The target is gamma-glutamylcyclotransferase from Pseudomonadota.

Target sequence: MAAGMKWYFAYGSNMDARRLFDDRMKSKGIVWGERIGGRLDGWRLTFDKLVTRAGAPPGAGAGNIVTASGEAVHGTLNLLPPAGFDELDVHEGVAGGHYERRTVPVVRADNGEAVEAIAYVALKVAAGLRPTRAYLACLLAGRDLLPADYWERLGATPTVD

Starting binder sequence: STLGFGDDGSFGSNEADLEEALAVATTPEDKAELRAVLEYMIARPVTEADLEMYQRILRRLNA

Co-folded model of the target and the binder:
């Protein structure tokens, strides 16, 4: 394993492997490792990240995770070099205070063992937000690595459009 | 800040994305955020071509 590789836990739009790797990392020459399913216990998925992009639909929210005893978030674990996290920091607007890195214990779906992973947790949040259909589709693109019942519940998420 | 490029308002770091950000950054807040992104990438171990691109866009932002 190349030095400095760490797990990235994606629970939002970066569960779409094409978006994460083909559209963003590949053109920067960033080589990634394994992509597997993962479960984060004691947290829940929300869509309360404020989307401030010019032209965003009113009420649009991006994904976030918050602590919630007895609940769980499913997503993808992605093995990335340090350069991958440098790029994610840009994508996630860390410099602008949108998201911050958090180290969390994620259970690997393939073997049941916990690993330390970096997730991005939102700092700019608001109540009453919902994802767009296009945003939700990115999450549903993680189907191959999500439990079937979780994926089905995710697909039932109310959207703004 | 009103910058962002994806369905979720995320930032892109390729030249086309940063050119769009430069074109639409009209407020001091947007400009400060774009400057922070460019300075962050310049400080990282990036390719020589990317470094030149980031520096070129930063010069235009500061002009």
């Amino acid at each position: 394993m190349a030095a400095g590789m760490k797990w990235y836990f994606a629970y939002g739009s970066n569960m779409d492997a094409r978006r994460l790797f083909d559209d963003r990392m590949k053109s920067k020459g960033i080589v990634w490792g394994e992509r597997i399913g993962g479960r984060l216990d004691g947290w829940r998925l929300t869509f309360d990240k404020l989307v401030t992009r010019a032209g965003a639909p009113p009420g649009a929210g991006a994904g976030n995770i918050v602590t919630a005893s007895g609940e769980a978030v499913h997503g993808t674990l992605n093995l990335l070099p340090p350069a991958g996290f440098d790029e994610l920091d840009v994508h996630e607007g860390v410099a602008g205070g949108h998201y911050e890195r958090r180290t969390v214990p994620v259970v690997r779906a393939d073997n049941g063992e916990a690993v330390e992973a970096i997730a991005y947790v939102a700092l700019k949040v608001a109540a009453g937000l919902r994802p767009t259909r296009a945003y939700l589709a990115c999450l549903l693109a993680g189907r191959d690595l999500l439990p079937a019942d979780y994926w089905e519940r995710l697909g039932a998420t109310p959207t703004v459009d | 800040s009103t910058l962002g490029f994806g369905d979720d308002g995320s930032f892109g770091s390729n030249e086309a994305d940063l050119e769009e950000a430069l074109a639409v950054a009209t407020t001091p807040e947007d400009k400060a955020e774009l400057r922070a992104v460019l300075e962050y990438m310049i400080a990282r171990p990036v390719t020589e071509a990317d470094l030149e691109m980031y520096q070129r866009i930063l010069r235009r932002l500061n002009a």

All structures and binding changes described here come from computational prediction, and none has been observed in an experiment.

## Mutant 1: E33A+M53E

E33A+M53E scores far below the template, meaning the best binder so far, here the starting design. In the template, Glu33 of the binder's second helix rests against target Gly96 and hydrogen-bonds to target His98. Alanine cannot make that bond. Binder Met53, in the third helix, only grazes target Lys28. The mutant cannot be placed reliably on the target, so losing the His98 bond is only a plausible cause.

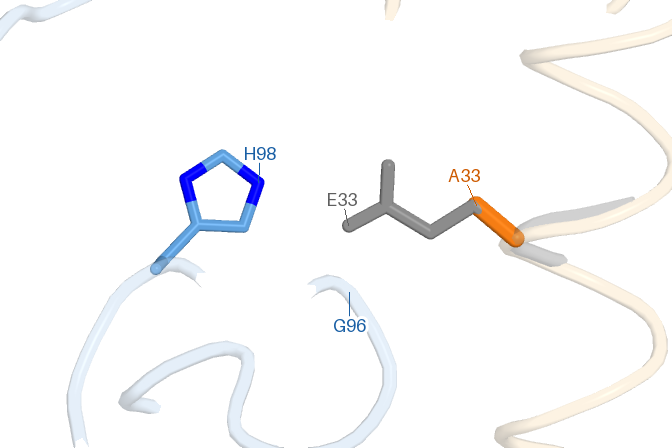
E33A overlaid on the template's pose near target Gly96 and His98, with the old side chain gray, the new one orange and target residues blue. Dashes in these pictures mark polar contacts in a single prediction; the text counts only contacts that most of the models share.

## Mutant 2: T2V+F11H

T2V+F11H is expected to reduce affinity sharply. Both edits fall in the binder's long N-terminal loop. Thr2 lies against target Ala54 and pairs with its backbone, while Phe11 covers target Val90 and Gly93 and bonds to the backbone of His91. Valine removes a hydroxyl, and histidine puts a polar ring on a nonpolar patch. Either could matter, but no dependable binding geometry emerges.

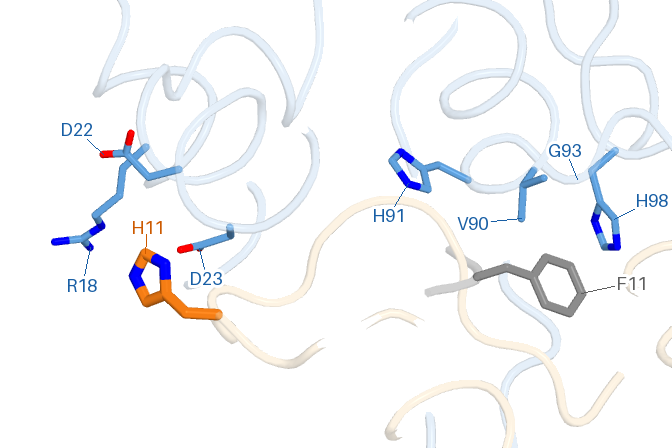
F11H overlaid on the template's pose near target Val90, His91 and Gly93.

## Mutant 3: T2I+F5H

With T2I+F5H, the binder scores below the template. Ile2 keeps no consistent target contact, giving up threonine's hold on Ala54, while His5 skims target Arg53 as Phe5 did. Elsewhere, binder Asp7 reaches target Thr132 and Phe11 settles against His91 and His98, but binder Val37 leaves target Val90 and Tyr40 leaves Asp86. The new loop contacts apparently do not make up for the losses.

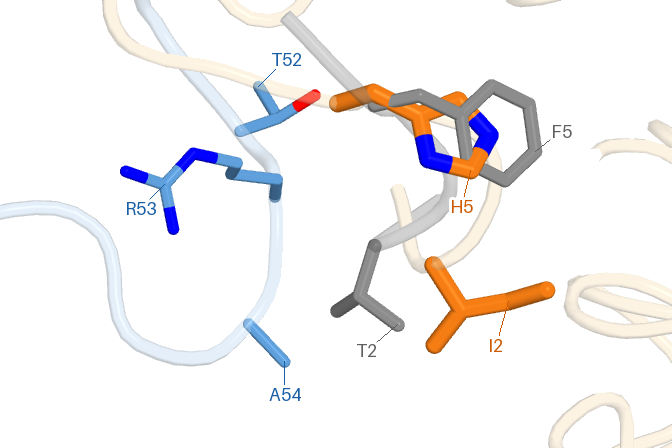
T2I and F5H beside target Thr52, Arg53 and Ala54.

## Mutant 4: T2H+R44Y

T2H+R44Y is expected to enhance affinity and becomes the template. His2 keeps the backbone bond to target Ala54, though it no longer nestles against it. Tyr44, in the loop after the second helix, only brushes target Asp86, where Arg44 made closer contact.

Neither local change explains the gain, but the whole binder shifts. Its Phe5 now meets target Val90 and forms a backbone hydrogen bond to His98. Binder Gly6 trades target Arg53 for Lys49, and binder Asp8 loses its links to target Ser13 and Arg19. The benefit may come from this reseating of the loop.

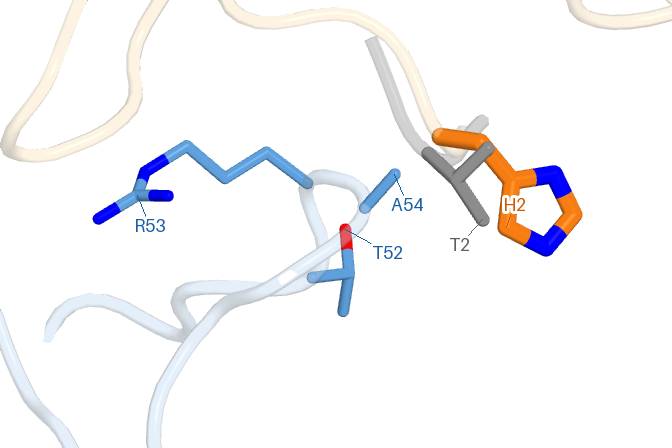
T2H beside target Thr52, Arg53 and Ala54.

## Mutant 5: G12N+S13R

A large drop in predicted affinity follows G12N+S13R. Binder Gly12 sits lightly over target Glu87, Val90 and His91. Binder Ser13 hydrogen-bonds to target Lys28 and Glu87 through both side chain and backbone, and touches Val90. Arginine could pair with Glu87, but it is much longer than serine and would bring positive charge near Lys28. Crowding is a reasonable guess, although the mutant's placement is too uncertain to show it.

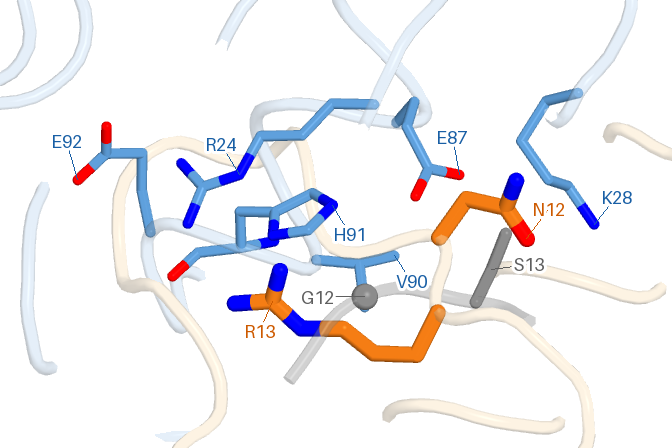
S13R and G12N overlaid on the template's pose near target Lys28, Glu87, Val90 and His91.

## Mutant 6: F5L+G9P

F5L+G9P scores well below the template and has no trustworthy pose. Leucine replaces the aromatic binder residue that lies against target Val90 and bonds to His98 through its backbone. Binder Gly9 hardly meets target Arg53, but glycine allows backbone angles that proline forbids, so this edit may distort the loop.

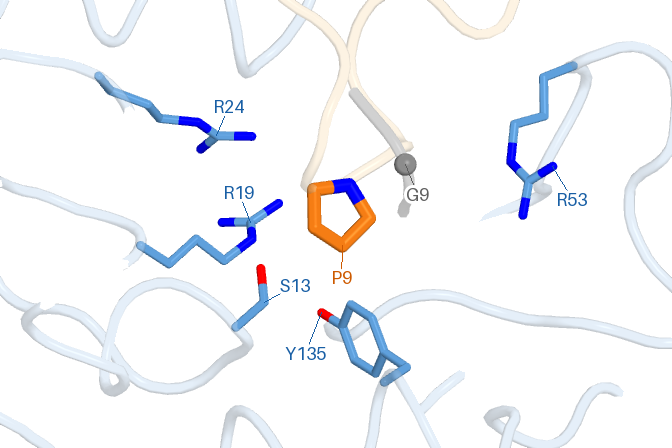
G9P near target Arg19, Arg24, Arg53 and Tyr135.

## Mutant 7: G12E+Y44Q

The combination G12E+Y44Q is expected to reduce affinity greatly. Glu12 ends up near target Asp23, bringing negative charges together where glycine had no side chain. Gln44 makes no lasting target contact. Binder Gly9 gains a bond to target Arg19 and Tyr40 engages Glu87, but His2 releases target Ala54, and binder Ser13 loses bonds to Lys28 and Glu87. Repulsion and a displaced loop could account for the result.

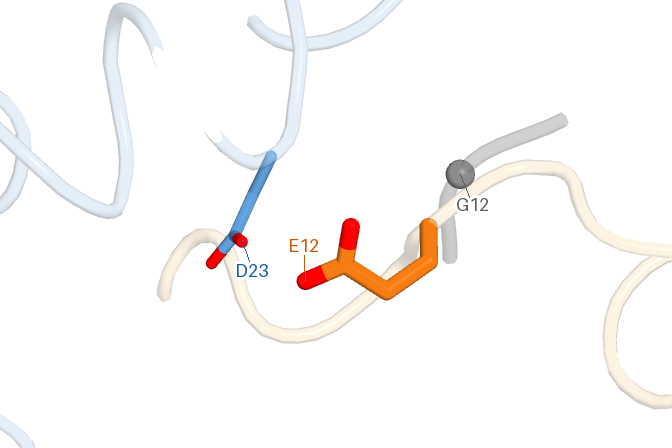
G12E near target Asp23, with the template laid onto the mutant's pose.

## Mutant 8: H2V+V46R

H2V+V46R scores far below the template. Binder Val46 had little contact with the target, whereas Arg46 lies along target Pro82 and Ala83 and forms a salt bridge with Asp86. However, Val2 loses the backbone bond to target Ala54, and binder Ser1 lets go of Thr52. Binder Asp8 switches from target Arg53 to Arg19, and Ser13 loses a bond to Lys28. A well-matched charge pair seems unable to offset a loosened N-terminus.

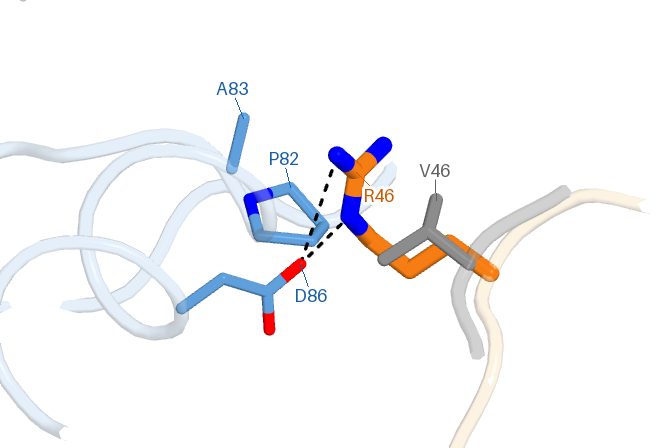
V46R beside target Pro82, Ala83 and Asp86, with the template laid onto the mutant's pose.

## Mutant 9: L3R+F5S

Affinity is expected to fall steeply with L3R+F5S, for which no clear binding mode is found. Binder Leu3 sits at the fringe of target Arg53, so arginine here may be repelled. Serine at position 5 removes the ring that covered target Val90. Either edit could unsettle the loop.

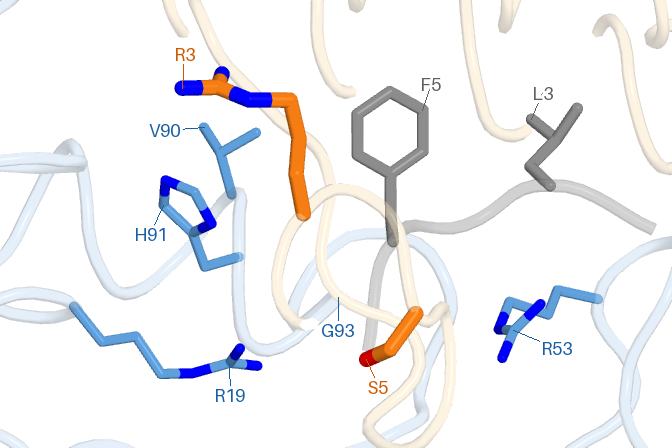
F5S and L3R overlaid on the template's pose near target Arg53, Val90 and His91.

## Mutant 10: H2T+Y44Q

H2T+Y44Q scores above the template and takes its place. The restored Thr2 keeps the backbone bond to target Ala54 and fits against it again. Gln44 makes closer contact with target Asp86 than tyrosine did, perhaps because it is slimmer and more flexible. Binder Ser10 also closes onto target His91, and Tyr40 onto Asp89. Y44Q was present in mutant 7 as well, which suggests that G12E drove that loss, though the residue at position 2 also differs.

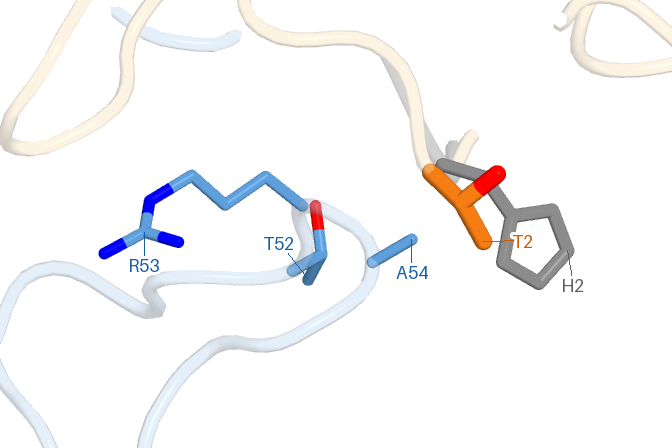
H2T beside target Thr52, Arg53 and Ala54.

## Mutant 11: D7W+E33D

D7W+E33D is expected to reduce affinity substantially. Binder Asp7 is tucked against target Val51 and Arg53, and tryptophan adds bulk while removing a charge that complements the arginine. Asp33 keeps glutamate's charge but may be too short to reach target His98. Both explanations are tentative, since the modelled complex is unreliable.

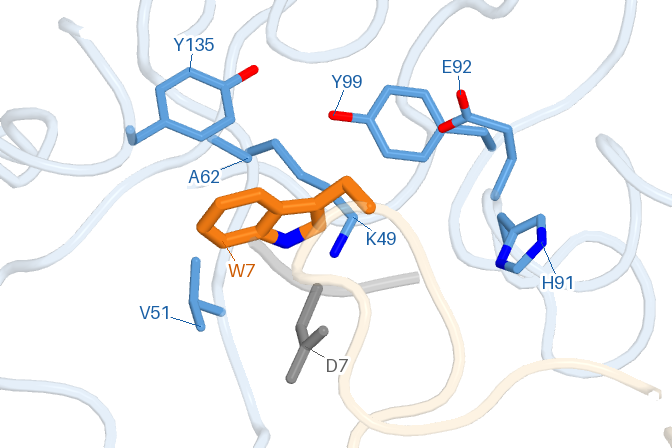
D7W near target Lys49, Val51, His91 and Tyr135.

## Mutant 12: D7E+A36F

Next, D7E+A36F scores much lower than the template. Glu7 retains the contacts with target Val51 and Arg53, adds a salt bridge to Lys49, and hydrogen-bonds to Thr52 and His98. Phe36, like the alanine before it, scarcely reaches target Ala95.

These local contacts do not explain the drop. Elsewhere, binder Glu33 loses its bond to target His98, Ser10 eases away from His91, and Asp8 exchanges Arg53 for Arg19. The longer acid may gain its partners at the expense of other binder residues.

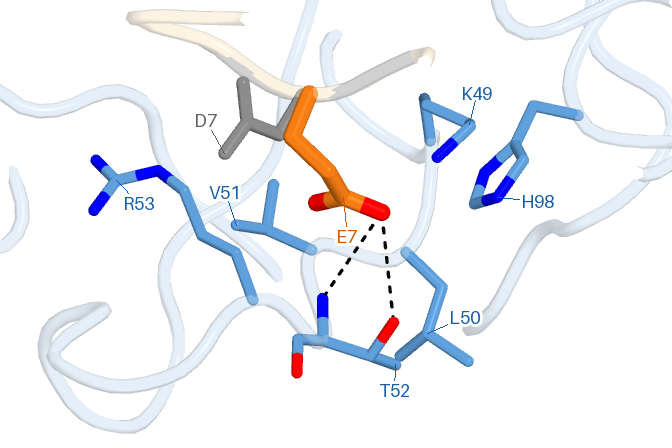
D7E among target Lys49, Val51, Thr52, Arg53 and His98.

## Mutant 13: L3G+D50A

For L3G+D50A, the expected reduction in affinity is large, and the binder's position becomes uncertain. Leu3 offered little direct contact, though glycine could make the loop floppier. Asp50, in the binder's third helix, formed a salt bridge with target Lys28 that alanine cannot make. That is the more obvious loss, but it is not tested alone.

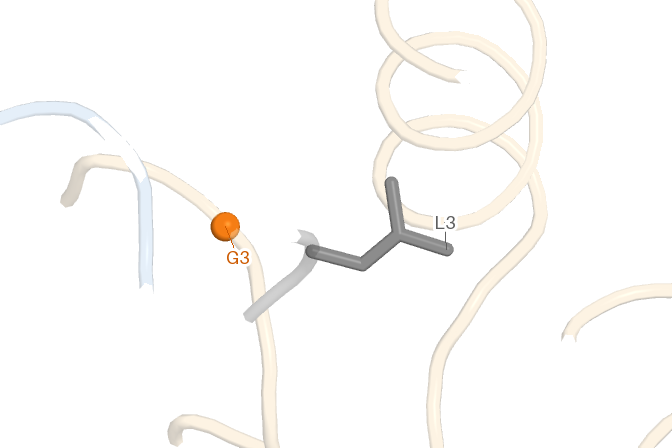
L3G overlaid on the template's pose, with no target residue close enough to draw.

## Mutant 14: D7T+S13R

D7T+S13R falls far below the template in score, with no convincing pose. Threonine removes the binder's negative charge beside target Arg53. Arginine again replaces the serine that links target Lys28 and Glu87. The same S13R edit accompanied the loss in mutant 5, adding to the suspicion that this site lacks room for it.

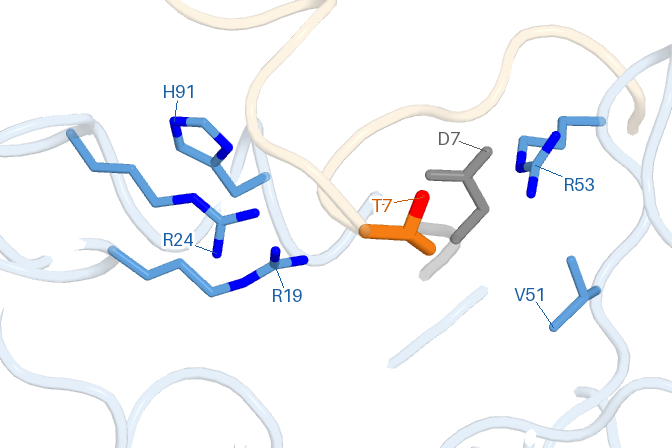
D7T overlaid on the template's pose near target Val51, Arg53 and His91.

## Mutant 15: E33L+A36D

E33L+A36D is expected to reduce affinity by a wide margin. Leu33 cannot hydrogen-bond to target His98 and only skirts Gly96, while Asp36 finds no partner beyond a faint contact with Ala95. In the loop, binder Ser13 gains a backbone bond to target Lys28, but Ser10 loses bonds to Arg24 and His91. Alanine, aspartate and leucine at position 33 have now all accompanied large losses, suggesting that both glutamate's length and its polarity matter.

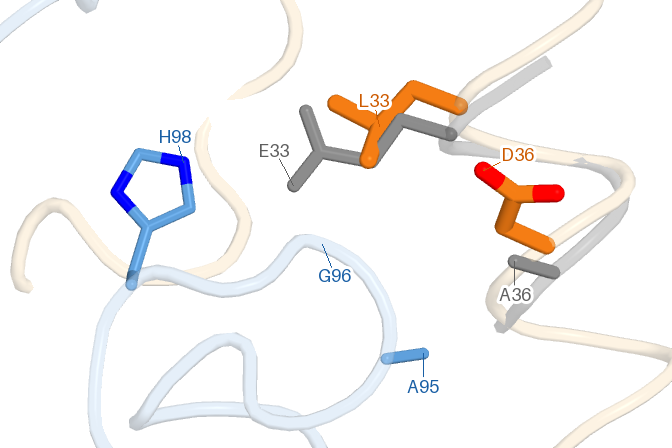
E33L and A36D near target Ala95, Gly96 and His98.

## Mutant 16: G4T+G12Y

The G4T+G12Y mutant scores far beneath the template and cannot be positioned with confidence. Binder Gly4 lies at the edge of target Arg53, and Gly12 passes over target Glu87, Val90 and His91. Neither makes much contact, so their value probably lies in taking up little space and letting the loop turn.

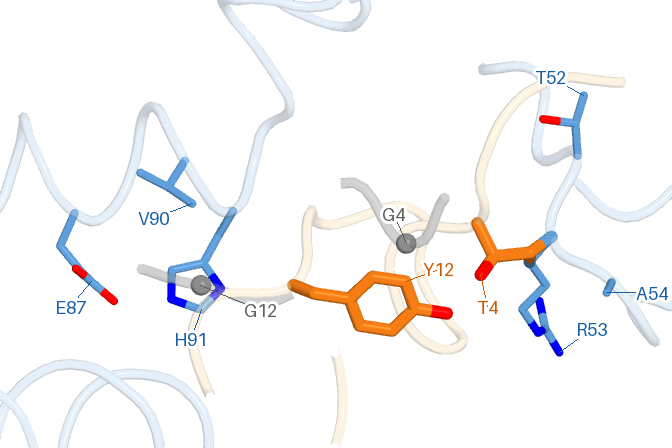
G4T and G12Y near target Arg53, Ala54, Glu87, Val90 and His91.

## Mutant 17: S13Y+Q44R

S13Y+Q44R is expected to reduce affinity heavily, and its bound arrangement is unresolved. Tyrosine keeps a hydroxyl but holds it much farther from the backbone than serine does, probably out of register with target Lys28 and Glu87. Q44R returns the starting residue beside target Asp86. The starting design binds in a defined pose with that arginine in the prediction, so Tyr13 is the likelier source of the disruption.

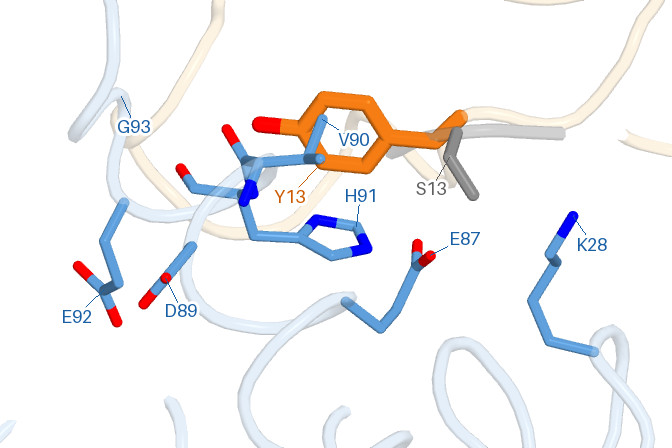
S13Y overlaid on the template's pose near target Lys28, Glu87 and Val90.

## Mutant 18: F11P+S13N

F11P+S13N scores a long way below the template. Asn13 still hydrogen-bonds to target Lys28 and Glu87 and touches Val90. Pro11, however, loses the backbone bond to target His91, and neighbouring binder Ser10 loses its bonds to Arg24 and His91. Proline has a constrained backbone and no amide hydrogen, so it may be what pulls this stretch out of alignment.

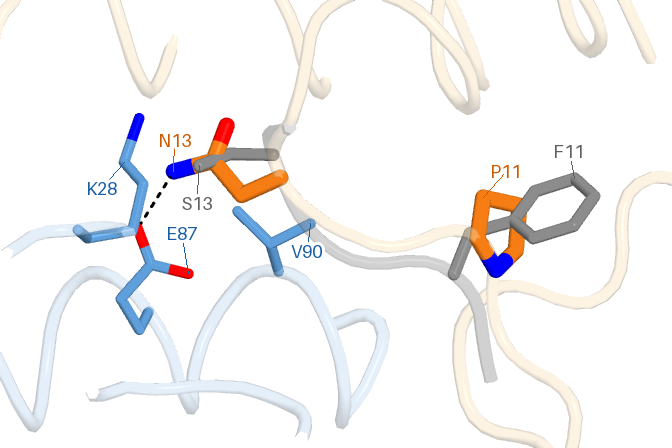
S13N and F11P near target Lys28, Glu87 and Val90.

## What the predictions favor

The best design is mutant 10, which scores far above the starting binder and has a confidently predicted interface.

Final binder sequence: STLGFGDDGSFGSNEADLEEALAVATTPEDKAELRAVLEYMIAQPVTEADLEMYQRILRRLNA

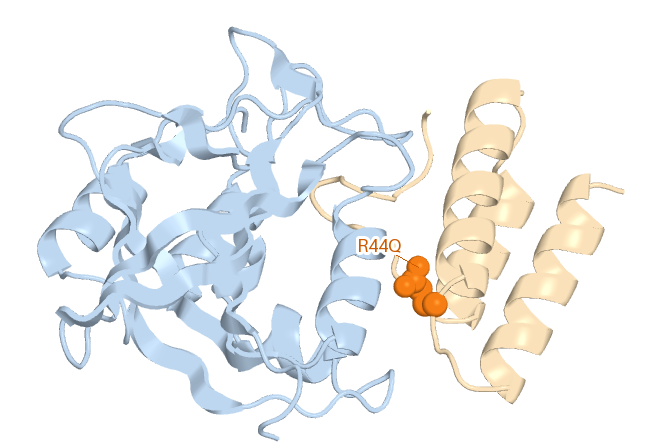
The final complex, with the target pale blue, the binder pale orange and the side chain that differs from the start shown as orange spheres.

Because position 2 returns to threonine, the only net edit is R44Q, which therefore accounts for the overall predicted gain. Glutamine is favored beside target Asp86 even though arginine offers the opposite charge. The benefit may lie in how the rest of the binder settles. Other preferences are less certain because the edits come in pairs.

The predictions favor an N-terminal loop held largely by backbone hydrogen bonds, from binder positions 1, 2, 5, 6, 8 and 11 to target Thr52, Ala54, His98, Lys49, Arg19 and His91. Threonine suits position 2, and histidine also keeps the Ala54 bond. Aspartates at 7 and 8 complement target Arg53. Small polar serines fit at 10, facing target Arg24 and His91, and at 13, facing Lys28 and Glu87.

Target Val90 takes nonpolar cover from binder Phe5, Val37 and Met41. The binder's helices also supply Glu33 for target His98, Tyr40 for Asp86 and Asp89, and Asp50 and Tyr54 for Lys28.

The predictions argue against valine or isoleucine at binder position 2, replacing the glycines at 4, 9 and 12, proline at 11, large side chains at 13, and shortening or removing the acid at 33. A new salt bridge is also a poor trade when it comes with the loss of the loop's existing hydrogen bonds.